# A nanobody interface with a RelE/ParE-like toxin

The target is the RelE/ParE-like toxin component of a bacterial toxin-antitoxin system.

Target sequence: MNVLKSKWFNKWSKKSKITDDSLMSAVENFDLSSVVDLGAGLYKLRIPRPKQGKSGGFRTLIIYSKNDLALFILGFAKNEKDNISTADLTDLKKQAKHILSFSKEQVDNLVNNGTFIKVEKKNEKRKTKQ

Starting nanobody, numbered sequentially along the chain: QVQLVETGGGLVQAGGSLRLSCVASGGTSNILDIGWFRQAPGKERDFVAGIFVLIDVPYYQDSVKGRFTISRDNAKNTVYLQMNSLKPEDTAVYYCKAALLRIFNPNGERDVWGRGTLVTVSS

In silico complex, binder last:
């Protein structure tokens, strides 16, 4: 399964200091907690902050199909203004339906040309080497 | 506020090509979707092609797939519609449209339209 970021999300996540390990962990635990099904393969997923007071974490929008694709497209800090309007949700679902109709080759091409960026867990080989 | 200005319309013979441009200005950071609609005389506006901005992927009405290509130049805030193999049925006023994400744009407009550019395809 490809775990990916849009260009928008990649820039936002770097600014927000969210690590790829946090994103991968959230996808690996997708079934259990803090996931809201918005329809059409679009989900709201919470990314916990490992530290810092009471901010409570970030909310992300992910396009998800089990064993196929996890694509982070949008994020924002948890706050009192995180309601998604019906109109916004409709447009976001159109994007979700569209990308979920793509073949594996079409998605791979988008990764290869830099449109989507891979989420990669940090390498543990250094720890096992000595 | 976002403003959209279309250029590139004109008269062309069937089988010919045109390239439309839509220049966006006025704070384009929250555009969720941008693309082209067209309106033939006496008809409703119909979707032609768009770009889902968050995933940066184009999408098309079936009748134009393979003939039309939408693209974007972010440095110039410009969206292009390359129209090839034009048919008389493609004759319409072509409008650029942007949908804005309200999460980041409180009290802003949801949809922004350009004034349109006329494309006439003669036999």
């Amino acid at each position: 399964m490809n775990v990916l970021k849009s260009k928008w999300f990649n820039k936002w996540s770097k600014k927000s200091k969210i690590t790829d390990d946090s994103l991968m962990s959230a996808v690996e635990n997708f079934d259990l907690s803090s996931v809201v099904d918005l329809g059409a393969g679009l989900y709201k997923l919470r990314i916990p902050r490992p530290k810092q007071g009471k901010s409570g974490g970030f909310r992300t929008l992910i396009i998800y199909s089990k064993n196929d694709l996890a694509l982070f497209i949008l994020g924002f800090a948890k706050n009192e203004k995180d309601n998604i309007s019906t109109a916004d949700l409709t447009d976001l679902k159109k994007q979700a339906k569209h990308i979920l109709s793509f073949s594996k080759e079409q998605v791979d091409n988008l990764v290869n040309n830099g449109t989507f960026i891979k989420v990669e867990k940090k390498n543990e080989k250094r720890k096992t080497k000595q | 506020q976002v403003q959209l200005v279309e250029t590139g319309g004109g008269l062309v013979q069937a089988g010919g090509s045109l390239r439309l441009s839509c220049v966006a200005s006025g704070g384009t950071s929250n555009i969720l979707d941008i693309g082209w609609f067209r309106q033939a005389p006496g008809k409703e506006r119909d979707f032609v092609a768009g770009i889902f901005v968050l995933i940066d992927v184009p999408y098309y009405q079936d009748s134009v797939k393979g003939r039309f290509t939408i693209s974007r130049d972010n440095a110039k805030n410009t969206v292009y519609l390359q129209m090839n193999s034009l048919k008389p049925e493609d004759t319409a006023v072509y409008y650029c449209k942007a949908a804005l994400l309200r999460i980041f744009n409180p009290n802003g407009e949801r949809d922004v339209w350009g004034r349109g550019t006329l494309v006439t395809v003669s036999s």

Every structure and outcome described here is a computed prediction, not a measurement.

## CDR contacts along the target helix

Trial 1 makes the binder substitutions Leu32His and Leu101Asp. Leu32, in CDR1, lies against target Asp91 and Leu92, with a backbone hydrogen bond to Gln95; Leu101, in CDR3, meets target Leu74 and Asp88. The variant scores far below the starting design, which remains the parent. His32 hydrogen-bonds to target Asp91, but Asp101 finds no lasting partner. Lost nonpolar packing and a carboxylate placed near target Asp88 are plausible costs.

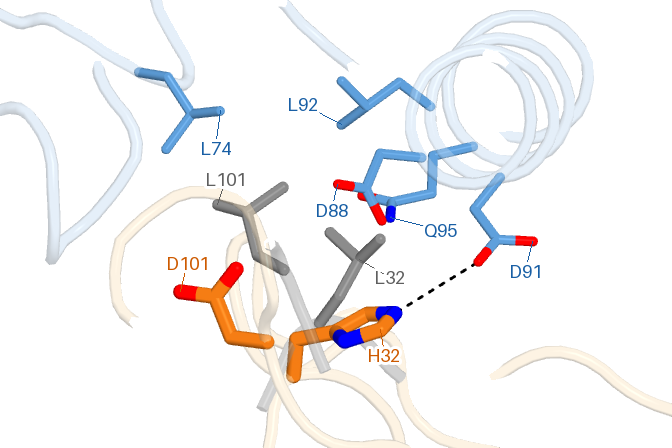
Leu32His and Leu101Asp near target Leu74, Asp88, Asp91 and Leu92, with old side chains gray, new ones orange and target residues blue. In every panel, a dashed line is a polar contact in that particular model; the text goes by what most predictions agree on, which may be fewer bonds.

Trial 2 pairs Phe52Tyr with Arg110Tyr. Phe52, in CDR2, rests on target Lys94, Gln95 and His98, while Arg110 contacts target Ala87 and forms a salt bridge with Asp91. Predicted affinity is essentially unchanged, and the parent is kept. The tyrosines preserve these contacts except for the salt bridge, which suggests that this bridge is dispensable.

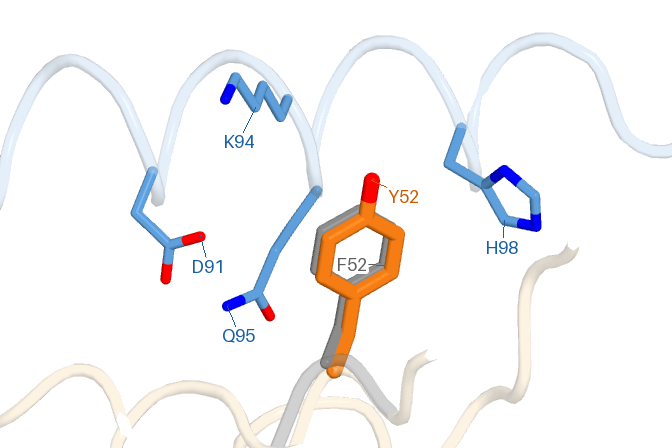
Phe52Tyr beside target Lys94, Gln95 and His98.

In trial 3, Leu101Arg and Arg110Leu replace the side chains that meet target Leu74 and Asp88, and Ala87 and Asp91, respectively. The calculation strongly disfavors the pair and cannot place the binder reliably. Since position 110 has already tolerated losing its charge, an arginine facing the target's nonpolar Leu74 is the likelier difficulty.

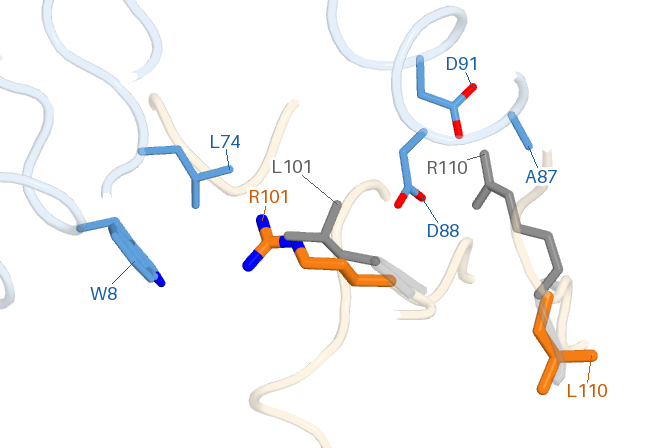
Leu101Arg and Arg110Leu, laid onto the parent's pose, near target Leu74, Ala87, Asp88 and Asp91.

Trial 4 combines Leu32His with Phe52Gln, changing residues that together cover the target helix from Asp91 to His98. Predicted affinity is much lower, and no dependable binding orientation emerges. Both substitutions make a hydrophobic side chain polar, which may remove the packing that holds the binder on this helix.

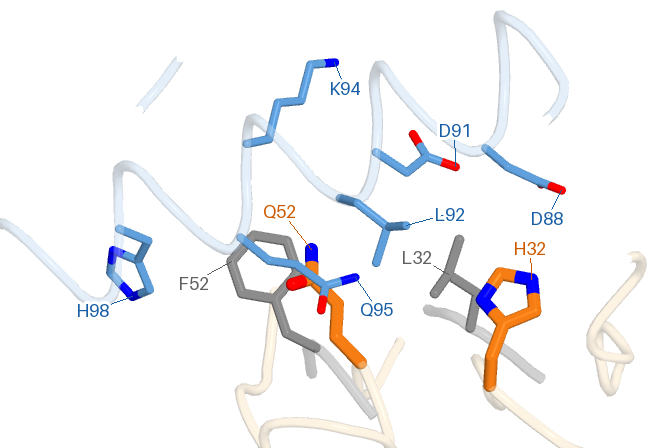
Leu32His and Phe52Gln with target Asp91, Leu92, Lys94, Gln95 and His98.

Trial 5 applies Leu32His and Leu101Arg to the leucines that touch target Leu92 and Leu74, respectively. This is predicted to diminish binding sharply. The modelled complex is too uncertain to assign contacts, though the result fits a preference for leucine against leucine at one or both sites.

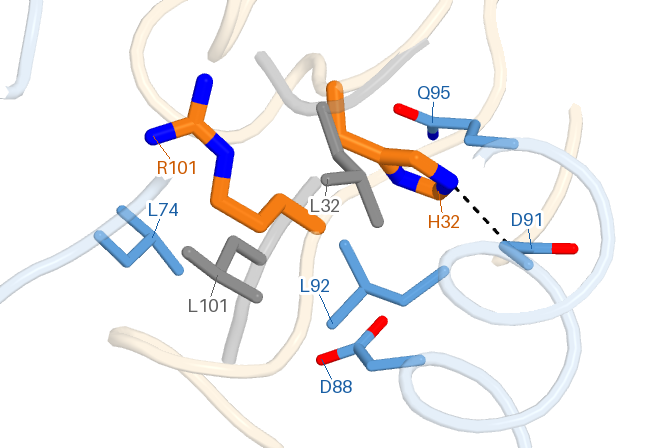
Leu32His and Leu101Arg with target Leu74, Asp88, Asp91 and Leu92.

## CDR2 and the hydrophobic patch

Trial 6 introduces Ile55Val and Phe104Tyr. In the parent, Ile55 touches target Gln95 and Phe116, and Phe104 touches target Trp8 and Leu74. The variant is favored by the calculation and becomes the parent. Val55 now sits against target Ile73 and Ile99, binder Val57 also reaches Ile99, and Tyr104 lies against target Glu80. A better seat for CDR2 among the target's isoleucines may explain the gain, but neither substitution is tested alone.

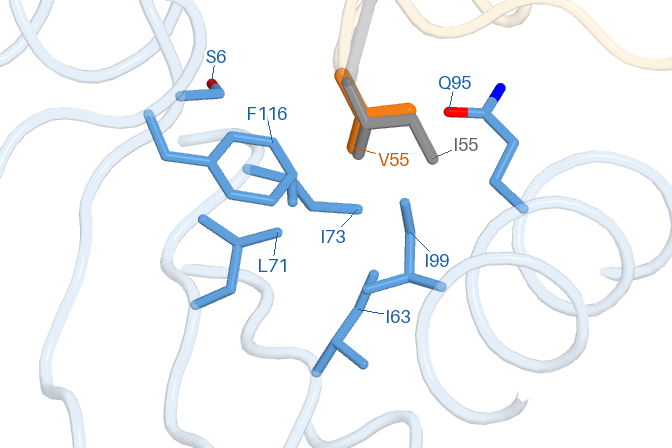
Ile55Val among target Ile73, Gln95, Ile99 and Phe116.

Trial 7 brings together Phe52Tyr, Val55Met, Val57Ile and Ile103Leu. Beforehand, Phe52 lies on the target helix, Val55 on target Ile73 and Ile99, Val57 on target Ile99, Phe102 and Phe116, and Ile103 on target Phe76. The set is predicted to boost binding, and all four substitutions are carried forward.

Met55 extends its reach to target Ile63, Leu71 and Gln95, and Ile57 adds target Leu110. Tyr52 hydrogen-bonds to target His98, which loses its backbone bond with binder Pro58, while Leu103 gains a backbone hydrogen bond to target Asp88. The flexible methionine and larger isoleucine probably fill the hydrophobic patch more completely, although the new hydrogen bonds may contribute too.

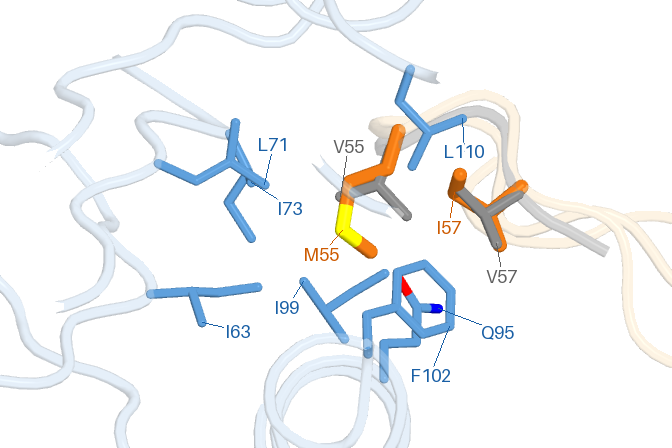
Val55Met and Val57Ile with target Ile63, Leu71, Ile73, Ile99, Phe102 and Leu110.

## Around target Asp91 and Gln95

Trial 8 tests Asp33Tyr and Tyr52Leu. Asp33 only grazes target Gln95, whereas Tyr52 lies across target Gln95 and His98. The variant scores far below the parent and has no well-defined placement. Leucine offers neither a flat ring nor a hydroxyl, which could matter, as could the added bulk at position 33.

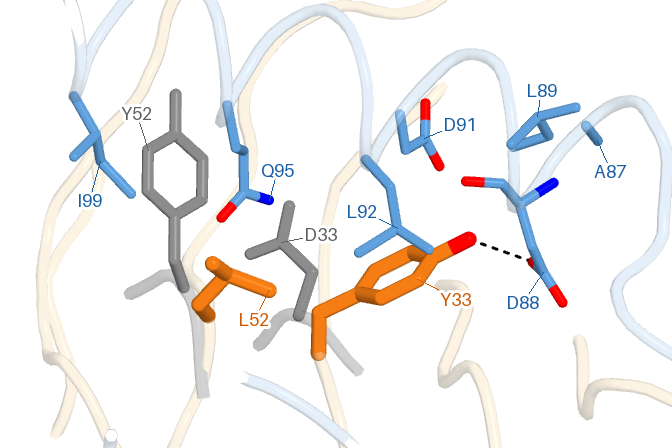
Tyr52Leu and Asp33Tyr near target Asp91, Leu92, Gln95 and Ile99.

In trial 9, Asp33Arg changes the same lightly engaged aspartate, and Val53Ala shortens a residue with no persistent target contact. Predicted affinity is higher, making this the new parent. Arg33 leans on target Asp91 and forms a salt bridge with it, while Ala53 stays uninvolved. Binder Ser29 gains a backbone hydrogen bond to target Trp8, and binder Asp56 loses its salt bridge to target Lys7. Replacing a like charge with an opposite one near Asp91 is a plausible explanation, though an indirect effect of Ala53 cannot be excluded.

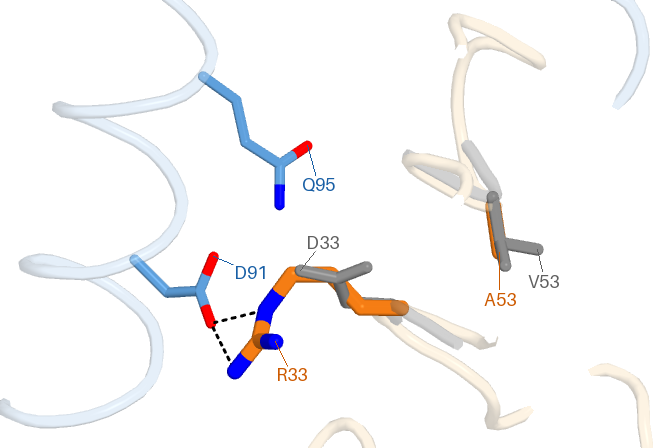
Asp33Arg and Val53Ala with target Asp91 and Gln95.

## CDR3 and the surface around target Trp8 and Glu80

Trial 10 makes Arg102Tyr and Tyr104Thr. Binder Arg102 has a backbone hydrogen bond to target Asp88, and Tyr104 by now just brushes target Phe76 and Glu80. The variant scores about level with the parent and is not adopted. Tyr102 makes its backbone bond to target Lys81 instead, and Thr104 rests on target Glu80. These positions seem able to trade one modest contact for another.

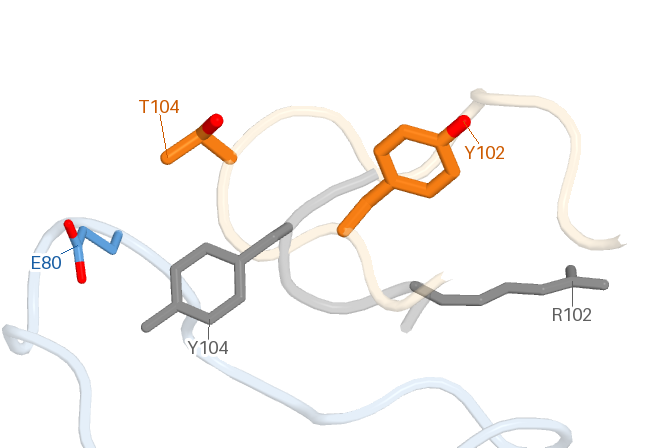
Tyr104Thr and Arg102Tyr with target Glu80, the parent laid onto the new pose.

Trial 11 combines Tyr52Ser and Leu54Gln. Tyr52 engages target Gln95 and His98; Leu54 nestles against target Trp8 and Leu74 and has a backbone hydrogen bond to Ser6. The pair is heavily disfavored by the calculation, leaving the binder's position unresolved. Serine is probably too small to replace the ring, and glutamine may be too polar for the leucine's surroundings.

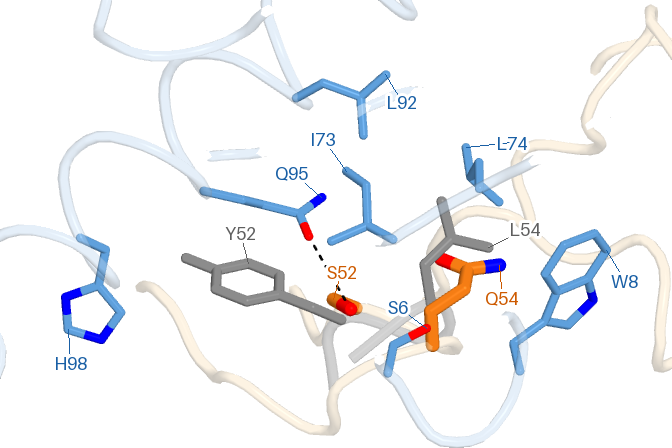
Leu54Gln and Tyr52Ser with target Ser6, Trp8, Leu74, Gln95 and His98.

Trial 12 introduces Tyr104Val and Arg110Tyr. Both old side chains are marginal in this parent, Tyr104 skimming target Phe76 and Glu80, and Arg110 skimming target Ala87. Predicted affinity hardly moves, so the parent stands. Val104 lightly touches target Lys81, and Tyr110 has no consistent partner, as expected of positions on the rim of an interface.

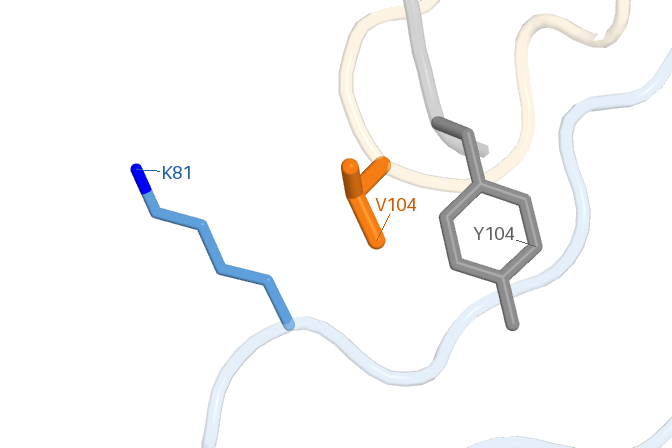
Tyr104Val near target Lys81, the parent laid onto the new pose.

## Contacts across the target's strands and helices

Trial 13 makes Ile57Arg and Leu101Arg. Ile57 sits among target Ile99, Phe102, Leu110 and Phe116, and Leu101 against target Leu74 and Asp88. The substitutions are predicted to diminish binding greatly. Arg57 retains only target Phe102 and Arg101 only target Leu74; the binder shifts, and its Leu54 loses target Ser6 and Leu74. These largely nonpolar sites probably offer little compensation for stripping water from a charged group.

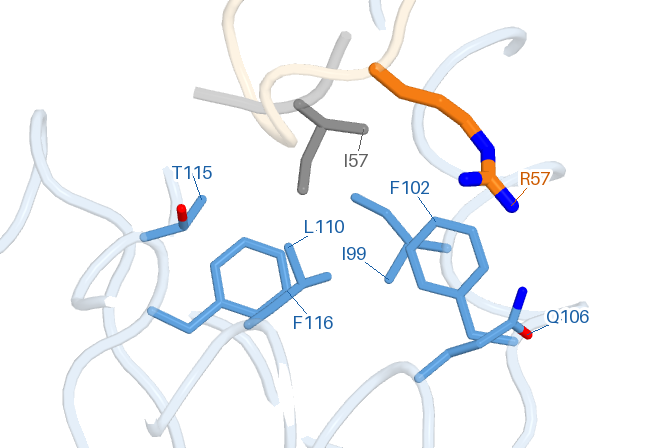
Ile57Arg among target Ile99, Phe102, Leu110 and Phe116.

Trial 14 combines Leu32Arg, Tyr52Lys, Pro58Ala and Tyr104Ile. Leu32 covers target Asp91 and Leu92, and Tyr52 covers target Gln95 and His98. Pro58 has only glancing contact with target His98, as does Tyr104 with target Phe76 and Glu80. Predicted affinity is far lower, with no trustworthy arrangement of the complex. The charges at 32 and 52 are the main suspects because they replace substantial packing, but the four effects cannot be separated.

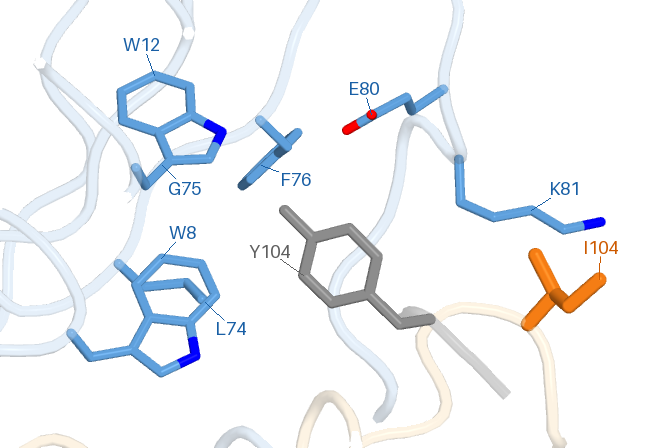
Tyr104Ile, laid onto the parent's pose, near target Trp8, Phe76, Glu80 and Lys81.

In trial 15, Leu32Pro replaces the leucine on target Asp91 and Leu92, and Arg102Lys alters the residue with a backbone bond to target Asp88. The result scores far below the parent. Lys102 preserves that bond, but Pro32 makes no stable contact, and binder Met55 loses target Ile63 and Leu71. Proline lacks leucine's reach and constrains the backbone, so it may disturb the fit beyond CDR1.

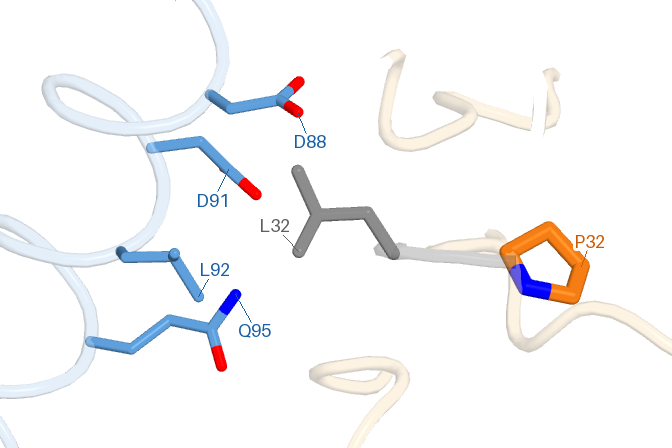
Leu32Pro beside target Asp88, Asp91, Leu92 and Gln95.

Trial 16 pairs Arg33Glu, at the salt bridge to target Asp91, with Leu54Asp, at the contact with target Ser6, Trp8 and Leu74. The calculation disfavors this by a wide margin. Glu33 merely grazes target Lys94, Asp54 keeps only target Trp8, and binder Met55 again withdraws from target Ile63 and Leu71. Repulsion from Asp91 and a carboxylate on a hydrophobic surface could both contribute.

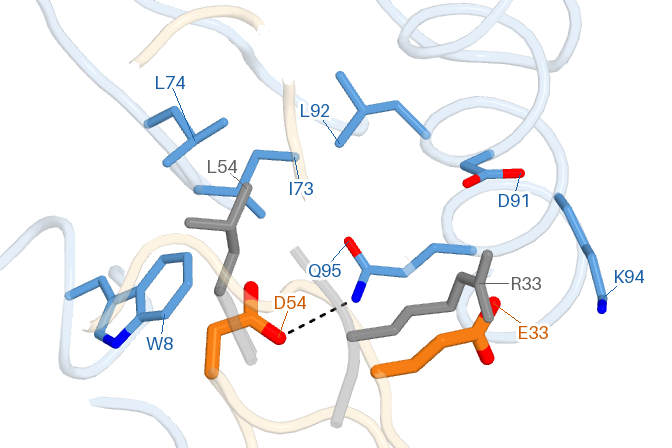
Leu54Asp and Arg33Glu with target Trp8, Leu74, Asp91 and Lys94.

Trial 17 makes Met55Ile, Ile57Val, Arg102Lys and Tyr104Leu. Met55 and Ile57 occupy the hydrophobic patch, Arg102 has its backbone bond to target Asp88, and Tyr104 borders target Phe76 and Glu80. The variant scores below the parent. Ile55 gains target Phe116 but misses Ile63, Leu71 and Ile99, and Val57 also loses target Ile99. Lys102 keeps its bond, and Leu104 finds target Trp8. Less complete filling of the patch is the likely cost, consistent with trial 7.

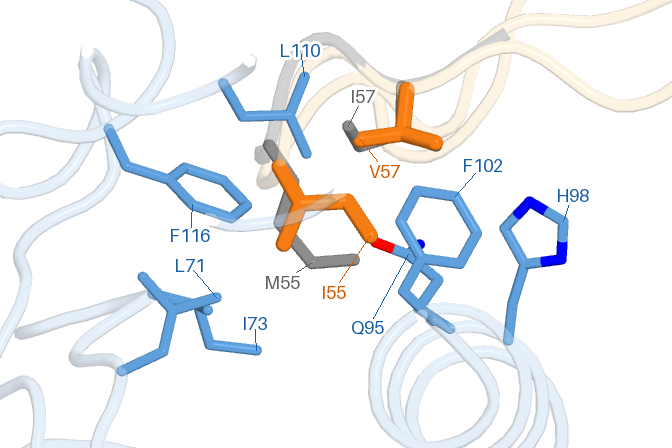
Met55Ile and Ile57Val with target Leu71, Ile73, Phe102, Leu110 and Phe116.

Trial 18 combines Arg33Thr, Met55Ile, Leu103Ala and Tyr104Leu. Arg33 pairs with target Asp91, Met55 reaches into the patch, Leu103 contacts target Phe76, Lys81 and Asp88, and Tyr104 sits at the rim. Predicted affinity is much lower. The salt bridge disappears, Ile55 falls short of target Ile63 and Leu71, and Ala103 keeps only target Phe76, although Leu104 meets target Trp8 and Phe76. Because trial 17 shares Met55Ile and Tyr104Leu, the steeper drop hints at a role for position 33, position 103 or both.

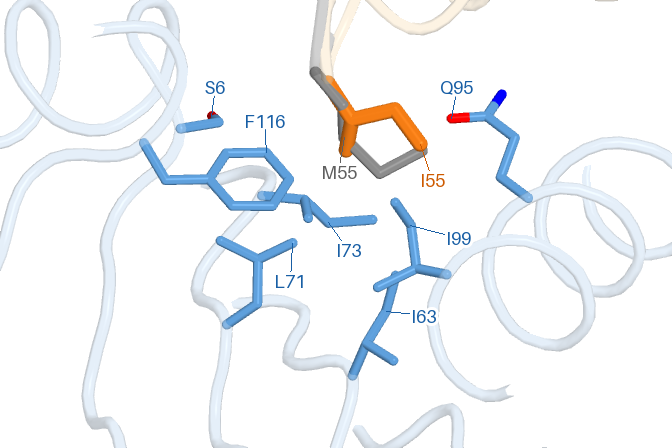
Met55Ile among target Ile63, Leu71, Ile73, Gln95 and Ile99.

## The whole interface

The best design is the parent established in trial 9, which scores far above the start and has a confidently modelled interface. It carries Asp33Arg, Phe52Tyr, Val53Ala, Ile55Met, Val57Ile, Ile103Leu and Phe104Tyr.

Final sequence: QVQLVETGGGLVQAGGSLRLSCVASGGTSNILRIGWFRQAPGKERDFVAGIYALMDIPYYQDSVKGRFTISRDNAKNTVYLQMNSLKPEDTAVYYCKAALLRLYNPNGERDVWGRGTLVTVSS

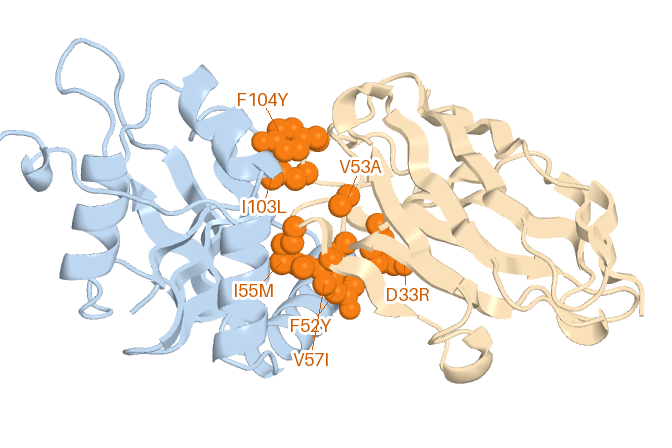
The final complex, with the target pale blue, the binder pale orange and side chains that differ from the start as orange spheres.

The predictions favor a binder that fills the target's hydrophobic patch: methionine at 55, long enough to reach target Ile63 and Leu71, and isoleucine at 57 against target Ile99, Phe102, Leu110 and Phe116. They also favor leucines at binder positions 32, 54, 101 and 103, covering target Leu92, Trp8, Leu74 and Phe76. Along the helix, the preferred design has an aromatic ring at 52 beside target His98 and an arginine at 33 opposite target Asp91. Binder positions 102, 104 and 110 appear to tolerate varied side chains.

Since every trial changes several residues, these preferences are inferred from combinations. The calculations argue against charged or polar replacements at binder positions 32, 54, 57 and 101, proline at 32, loss of the ring at 52, an acid at 33, and shorter side chains in the hydrophobic patch.